# Side-chain replacements in a nanobody designed against LuxU

The target was the phosphorelay protein LuxU from Vibrio.

Target sequence: MREWINQSQIDVLAKEIGAENIPLLLNIFVDELNAYQRRLRSEPHANQREYLQEISHALKSSAASFGAERLRGKAIELDRLAHTDLTFDLAYEVEQMLELLGQTHQRYLQLVD

Starting nanobody, numbered sequentially along the chain: QVQLQESGGGLVQAGGSLRLSCAASGNTSSIRSEGWYRQAPGKEREFVASIIGRGNTIYADSVKGRFTISRDNAKNTVYLQMNSLKPEDTAVYYCAVGDTELTLGPRDYDYWGQGTQVTVSS

Co-folded model of the target and the binder:
Amino acid sequence: MREWINQSQIDVLAKEIGAENIPLLLNIFVDELNAYQRRLRSEPHANQREYLQEISHALKSSAASFGAERLRGKAIELDRLAHTDLTFDLAYEVEQMLELLGQTHQRYLQLVD
Amino acid sequence: QVQLQESGGGLVQAGGSLRLSCAASGNTSSIRSEGWYRQAPGKEREFVASIIGRGNTIYADSVKGRFTISRDNAKNTVYLQMNSLKPEDTAVYYCAVGDTELTLGPRDYDYWGQGTQVTVSS
């Protein structure tokens, strides 16, 4: 079962880079999620597939580092699908990613407040 | 593809200073994050310092106050200024770059240099 926030992964990160750095990094992650959500909403339709691929690639790494397991799972799925030309319901996938970005952002924002 | 070339390592007495350089070439416009790691004999590779996304710098506790990471975008070069060196700082130092703004774990970096030896004698 995928968690919204895997605290064990955040603890691993803290051990690797120093716990004093974690508040700054969490705030950067929160800002990243907000920026992705805002741009994905405003991105012209002709560019949405490329942008969705771009953020899915970035989120595979950042969501993993911060333990955002549901978002990470979707990012991996979309990255795999983007390498095919099979039927790809872009509007549906954009809507799903926007929902995951929003839910993840809300939870991590509460974590840093 | 990005290629990284470290330089500036060597032998120095405790209390001394060294400046490491990491010059990047190739598709350098894809670089979003840069970091330094080190590996002493018999130990796991460990985090030293990084520059992430917005130009924020982070440091491992063991080097904070002694080491400074910086970047010269015009030269596509990242520096690690190491002051007040201790024998415990002896290691091979590796630079690494990633194509995402929050690349933090060693397994998340896409490109690594070959390493440069730093030896601090007591």

All structures and outcomes were computed, with a prediction rather than an assay deciding each comparison.

(1) The first mutant combined I58F and T100N, and predicted binding moved downward from the starting design, which remained the incumbent. In CDR2, Phe58 kept the isoleucine's contacts with target Asn21 and Leu25 and added Ile17, but binder Tyr59 lost its backbone hydrogen bond to Asn21. In CDR3, Asn100 gave up packing against target His57 and gained a hydrogen bond to the backbone of Ala58. Either replacement could have been responsible.

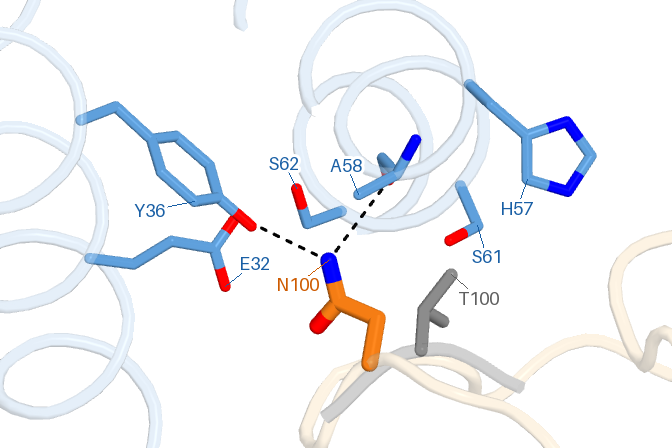
T100N beside target His57, Ala58 and Ser61, with the old side chain in gray, the new one in orange and target residues in blue. Throughout, dashed lines are the polar contacts of just the one model drawn; some don't hold up in repeat predictions, and the text doesn't count them.

(2) Carrying N56W, I58Q, D99T and L102I, the nanobody was predicted to bind far more weakly than the incumbent. In CDR2, Asn56 and Ile58 had covered target Asn21, Leu24, Leu25 and Ile28. In CDR3, Asp99 had hydrogen-bonded to target His57, and Leu102 had rested against target Ile28, Phe29, Ser62 and Phe66. The mutant could not be placed reliably, so no particular contact explained the loss.

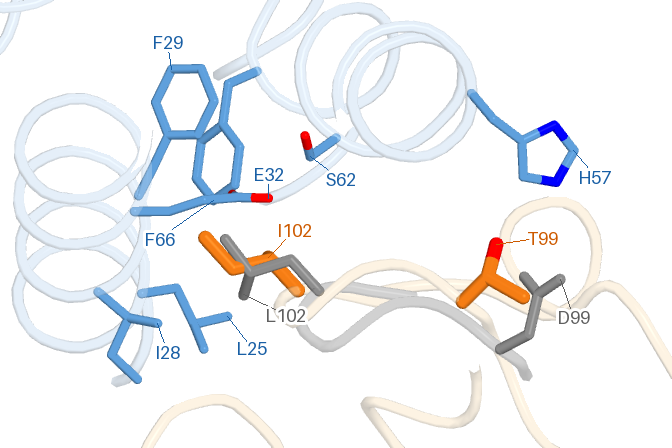
L102I and D99T with target Ile28, Phe29, His57 and Phe66.

(3) The CDR3 replacement L104V was expected to come out level with the incumbent if tested, and was not retained. Valine kept the leucine's contacts with target Leu13 and Leu25 but no longer reached Phe66. A shorter aliphatic side chain apparently covered enough of this hydrophobic patch.

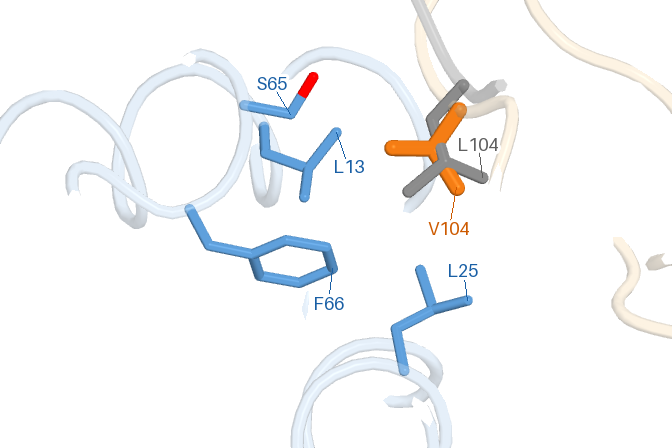
L104V among target Leu13, Leu25, Ser65 and Phe66.

(4) Together, R54Y, N56L, I58V and T100V had no appreciable effect on predicted binding and were set aside. In CDR2, Tyr54 exchanged the arginine's salt bridge to target Asp31 for contact with Ile28 and a hydrogen bond to Glu32. Leu56 kept target Ile28 but lost Leu24, Val58 traded target Leu25 for Ile17, and Val100 preserved the threonine's packing. Gains and losses may have cancelled.

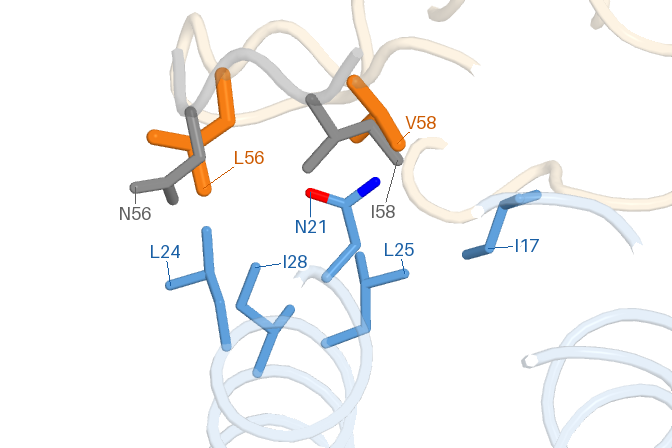
I58V and N56L with target Ile17, Asn21, Leu24, Leu25 and Ile28.

(5) The mutant bearing R54P and P106E outperformed the incumbent in the prediction and took its place. Pro54 lost the salt bridge to target Asp31 and made no lasting contact, suggesting that the bridge was dispensable. In CDR3, where Pro106 had had no stable partner, Glu106 formed a backbone hydrogen bond to target Glu16. Removing proline frees a backbone amide, which may have outweighed the closeness of two negative charges, although neither replacement was examined alone.

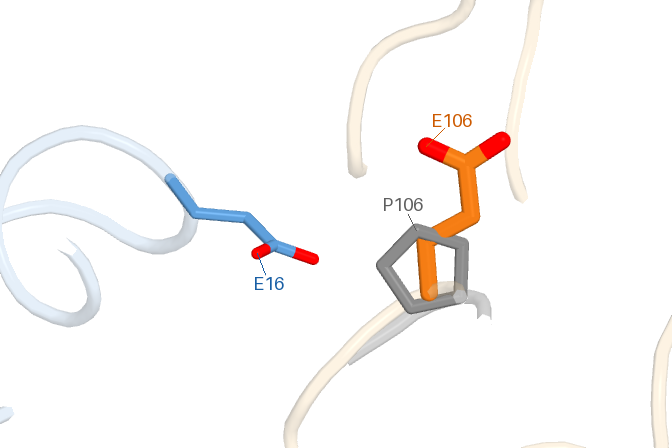
P106E beside target Glu16.

(6) With S29F, G53S, P54G and Y59T, the direction of predicted binding was upward, and all four were carried forward. Binder residues 29, in CDR1, and 54 still made no persistent contact, Ser53 only grazed target Ile28, and Thr59 kept the backbone hydrogen bond to target Asn21. In the framework, Asp61 gained contact with target Gly18 and Lys64 a hydrogen bond to target Asn21, while CDR3 Asp108 lost its bond to target Ser65. The replaced residues' own contacts did not explain the gain.

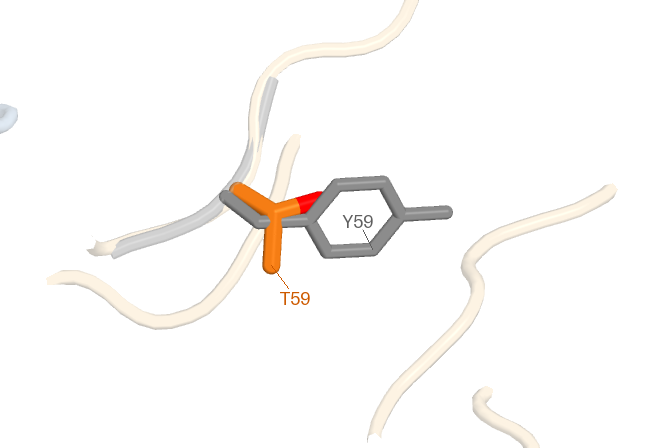
Y59T, with no target residue near enough to be drawn.

(7) Carrying L102I and D108L, the nanobody was modelled as a far weaker binder than the incumbent. Ile102 touched only target Ser62, having lost Ile28, Phe29 and Phe66, so branching nearer the backbone may have kept it from filling this hydrophobic site. Also in CDR3, Leu108 lay against target Ser65 and lacked the aspartate's hydrogen bond to Ser61. The two costs could not be separated.

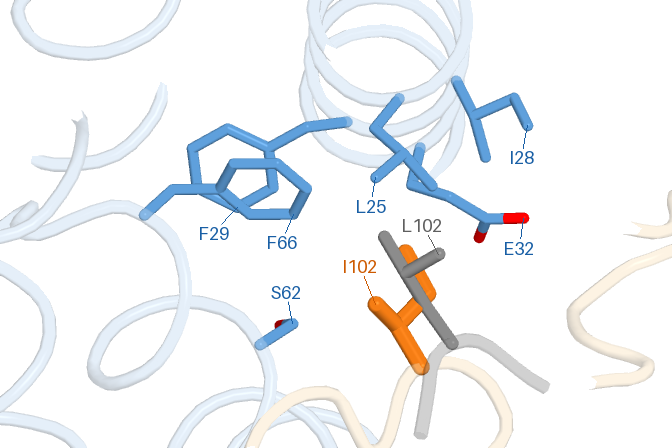
L102I among target Ile28, Phe29, Ser62 and Phe66.

(8) If tested, the mutant with T100N and L104W was expected to fall behind the incumbent. Asn100 added hydrogen bonds to target Ser61 and the backbone of His57 and Ala58. Trp104 left target Leu13 and Ser65 for Ile28, Phe29 and Ser62, the surface used by binder Leu102, while CDR2 lost some packing and gained some. The bulky indole may have crowded its neighbours, though Asn100 could also have contributed.

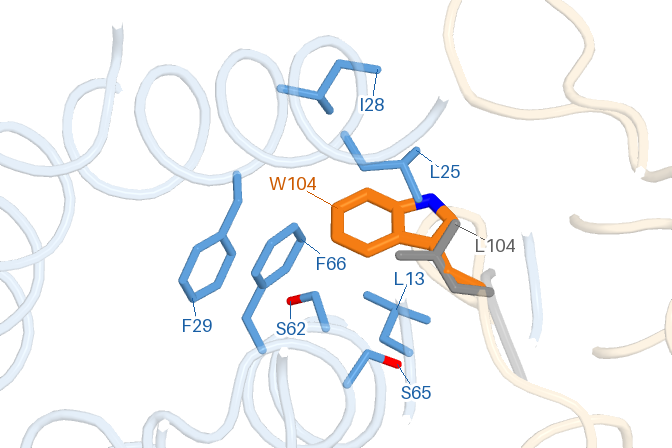
L104W with target Leu13, Leu25, Ile28, Phe29 and Phe66.

(9) The combination of I52V, D99P, L104T and D108R was computed to be strongly unfavorable, and no dependable bound arrangement emerged. Ile52 in CDR2 had only brushed target Leu25 and Ile28. The other replacements removed the aspartates that bonded to target His57 and Ser61 and put a small polar residue where Leu104 had met the hydrophobic patch. Any of these changes might have mattered.

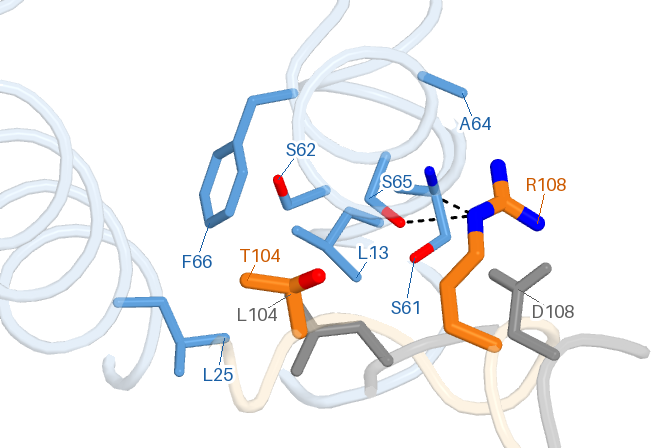
L104T and D108R with target Leu13, Leu25, Ser61 and Phe66.

(10) Assessed with N56M, D99H, L102S and L104Y, the nanobody underperformed the incumbent by a wide predicted margin and shifted on the target. Met56 met target Leu24 instead of Ile28, His99 lost the hold on target His57, and Ser102 scarcely reached target Ile28. Tyr104 left target Leu13 for the site vacated by binder Leu102, bonding to target Glu32 and the Phe29 backbone. One aromatic ring seemed a poor substitute for two leucines, though the other replacements confounded that reading.

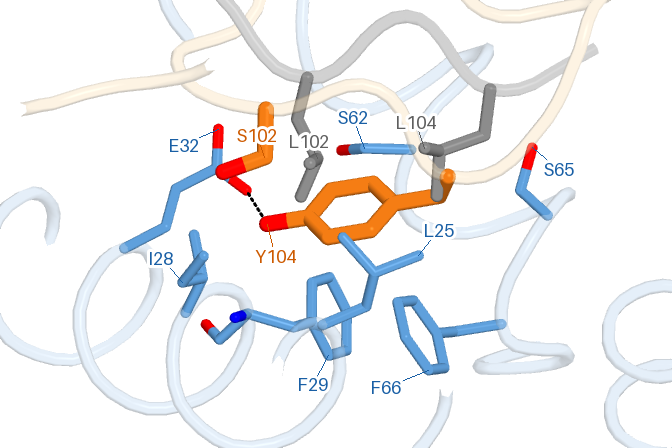
L104Y and L102S with target Ile28, Phe29, Glu32 and Phe66.

(11) L104I with G105A moved predicted binding in neither direction, and the incumbent stood. Ile104 kept target Leu13, Leu25 and Phe66 and exchanged Ser65 for Ile17, consistent with this site accepting several aliphatic shapes. Next to it in CDR3, Ala105 skimmed target Glu16 and Ser65, little more than the glycine's faint contact with Ser65.

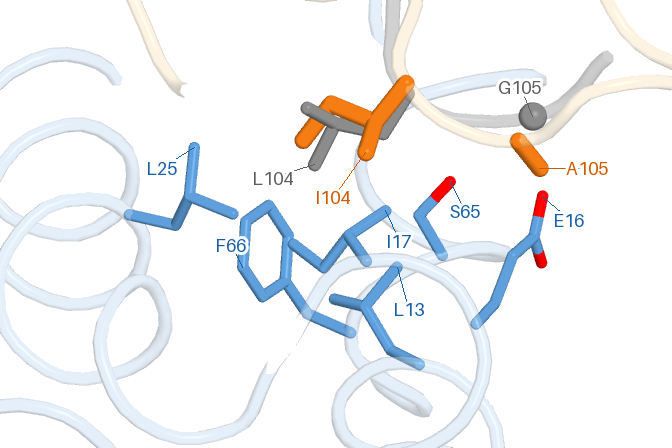
L104I and G105A with target Leu13, Glu16, Ile17 and Ser65.

(12) Carrying T59S and D108N, the nanobody was predicted to be a weaker binder than the incumbent. Ser59 preserved the backbone hydrogen bond to target Asn21, but nearby binder Asp61 lost contact with target Gly18. Asn108 bonded to target Ser65, whereas the aspartate had bonded to and packed against Ser61. Both replacements were conservative, and the contacts did not show which was costly.

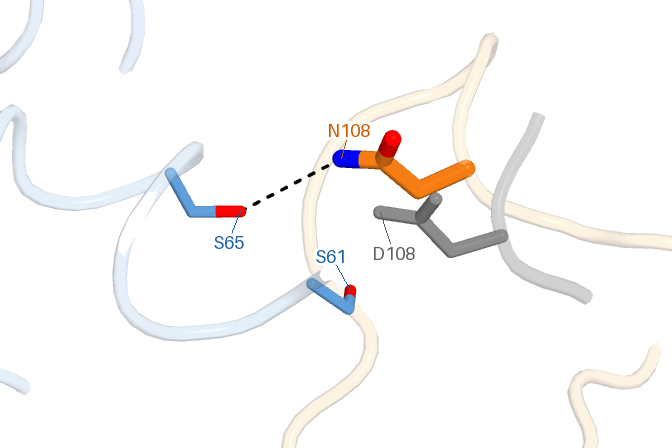
D108N beside target Ser61 and Ser65.

(13) The single replacement G105Q was expected to come out ahead of the incumbent if tested, and it was adopted. Where glycine had hardly reached target Ser65, glutamine packed against Leu13, Glu16 and Ser65 and hydrogen-bonded to the latter two. Binder Glu106 also made a backbone bond to target Glu16, although Asp108 lost its bond to target Ser61. Glutamine probably suited this edge of the hydrophobic patch because its methylene groups could pack while its amide engaged polar neighbours.

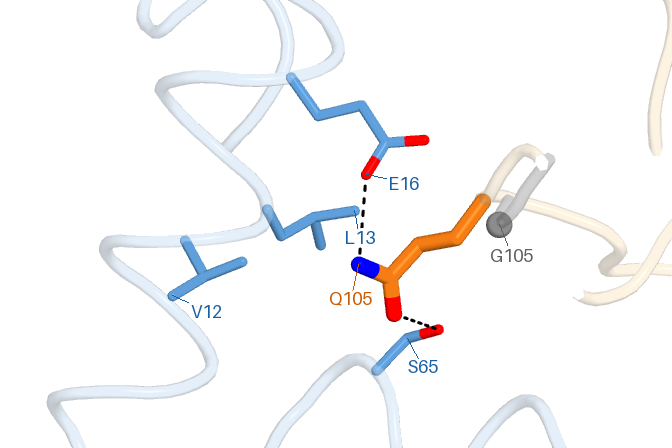
G105Q with target Val12, Leu13, Glu16 and Ser65.

(14) T100P was unfavorable for modelled binding relative to the new incumbent. Pro100 lay against target Ser61 rather than Ala58. Binder Asp108 recovered its bond to target Ser61, but Asp99 lost packing against target His57, as did Gln105 against target Leu13 and Glu16. Changes so far along CDR3 suggested that the rigid proline had altered how the loop sat.

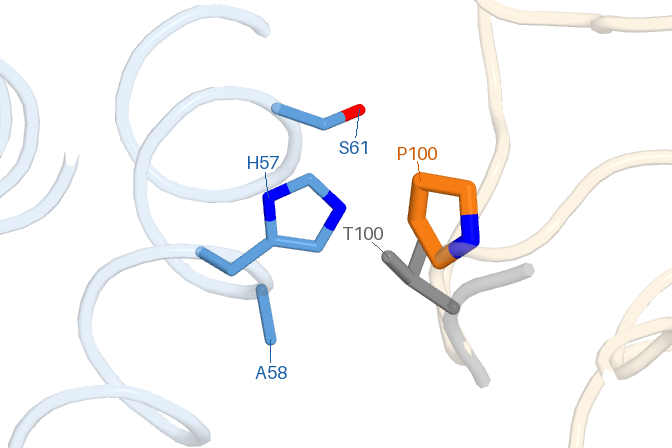
T100P beside target His57, Ala58 and Ser61.

(15) The I58Y mutant performed like the incumbent in the prediction and was not kept. Tyr58 retained target Asn21 and Leu25 and exchanged Leu24 for Ile17, while the salt bridge from binder Lys64 to target Glu20 became a simple packing contact. This tolerance of a ring hinted, without proving it, that T100N had been the costlier replacement in the first mutant.

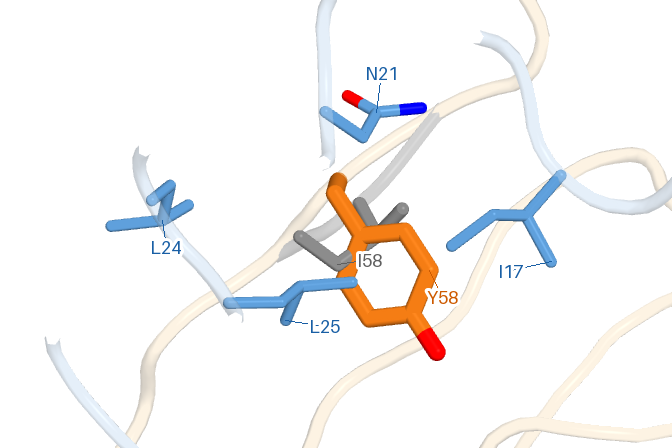
I58Y with target Ile17, Asn21, Leu24 and Leu25.

(16) With Q105I, predicted binding moved downward, and glutamine stayed. Ile105 touched only target Ser65, losing both hydrogen bonds and the packing against Leu13 and Glu16. The backbone bond from binder Glu106 to target Glu16 also disappeared. The position appeared to reward reach and polarity more than hydrophobic bulk.

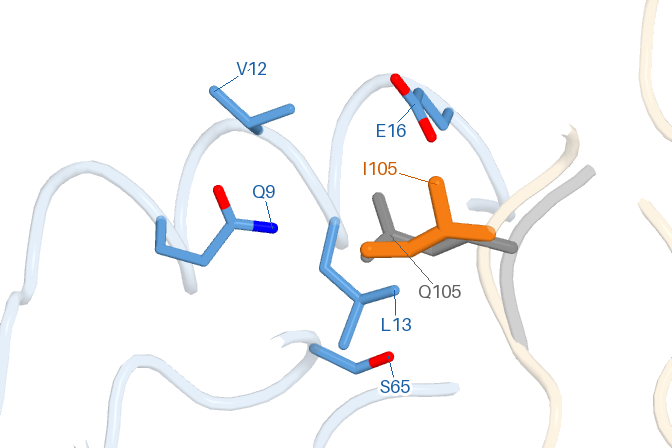
Q105I with target Leu13, Glu16 and Ser65.

(17) Carrying L104Q alone, the nanobody was predicted to bind far more weakly than the incumbent, and its position on the target became uncertain. Leu104 had lain against target Leu13, Leu25, Ser65 and Phe66. Since valine and isoleucine had been tolerated, the likely cause was the cost of burying a polar amide against a largely nonpolar surface.

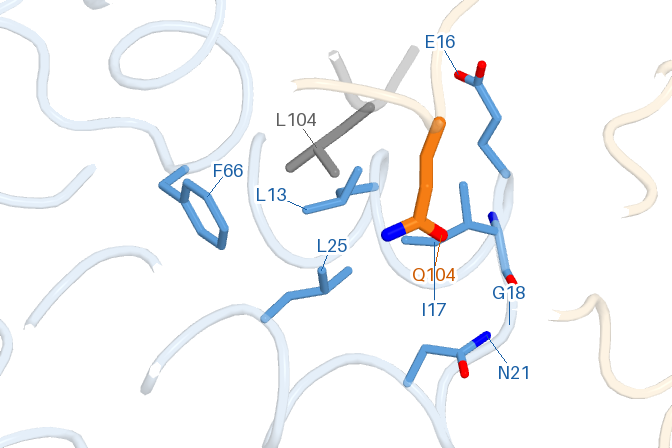
L104Q laid onto the incumbent's pose, with target Leu13, Ile17, Leu25 and Phe66.

The best design was mutant 13, which differed from the start by S29F, G53S, R54G, Y59T, G105Q and P106E. It was predicted to bind far better than the starting nanobody, with a confidently modelled interface.

Final sequence: QVQLQESGGGLVQAGGSLRLSCAASGNTFSIRSEGWYRQAPGKEREFVASIISGGNTITADSVKGRFTISRDNAKNTVYLQMNSLKPEDTAVYYCAVGDTELTLQERDYDYWGQGTQVTVSS

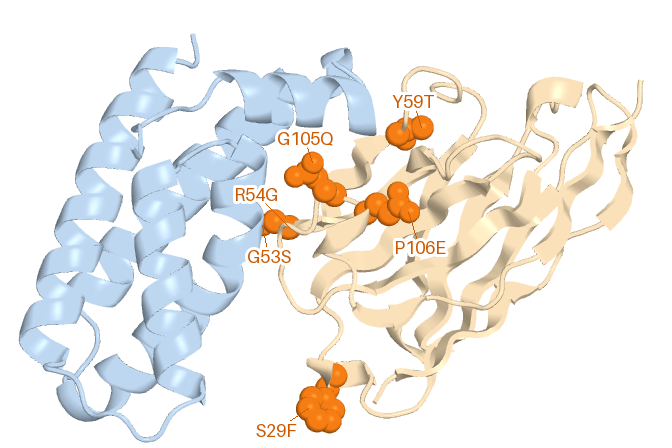
The whole final complex, with the target in pale blue, the binder in pale orange and the side chains that differ from the start as orange spheres.

The predictions favored a binder with two aliphatic side chains in CDR3 set against the hydrophobic face of the LuxU helices. Position 104, facing target Leu13, Leu25 and Phe66, accepted leucine, valine or isoleucine. Position 102, facing target Ile28 and Phe29, was best left as leucine, although it was never replaced alone. Around this core they favored polar partners, most clearly glutamine at 105 for target Glu16 and Ser65. Support was less direct for Asp99 at target His57, the Glu106 backbone at target Glu16, and Asp108 near target Ser61.

CDR2 was more permissive: isoleucine or tyrosine served at 58, residue 59 held target Asn21 through its backbone, and no salt bridge was needed at 54. Framework Phe47, Asp61 and Lys64 covered the target from Ile17 to Asn21 but were never varied. The predictions argued against glutamine at 104, isoleucine in place of glutamine at 105, and proline at 100. On the weaker evidence of combined replacements, they also disfavored asparagine at 100 and threonine or large aromatic residues at 104.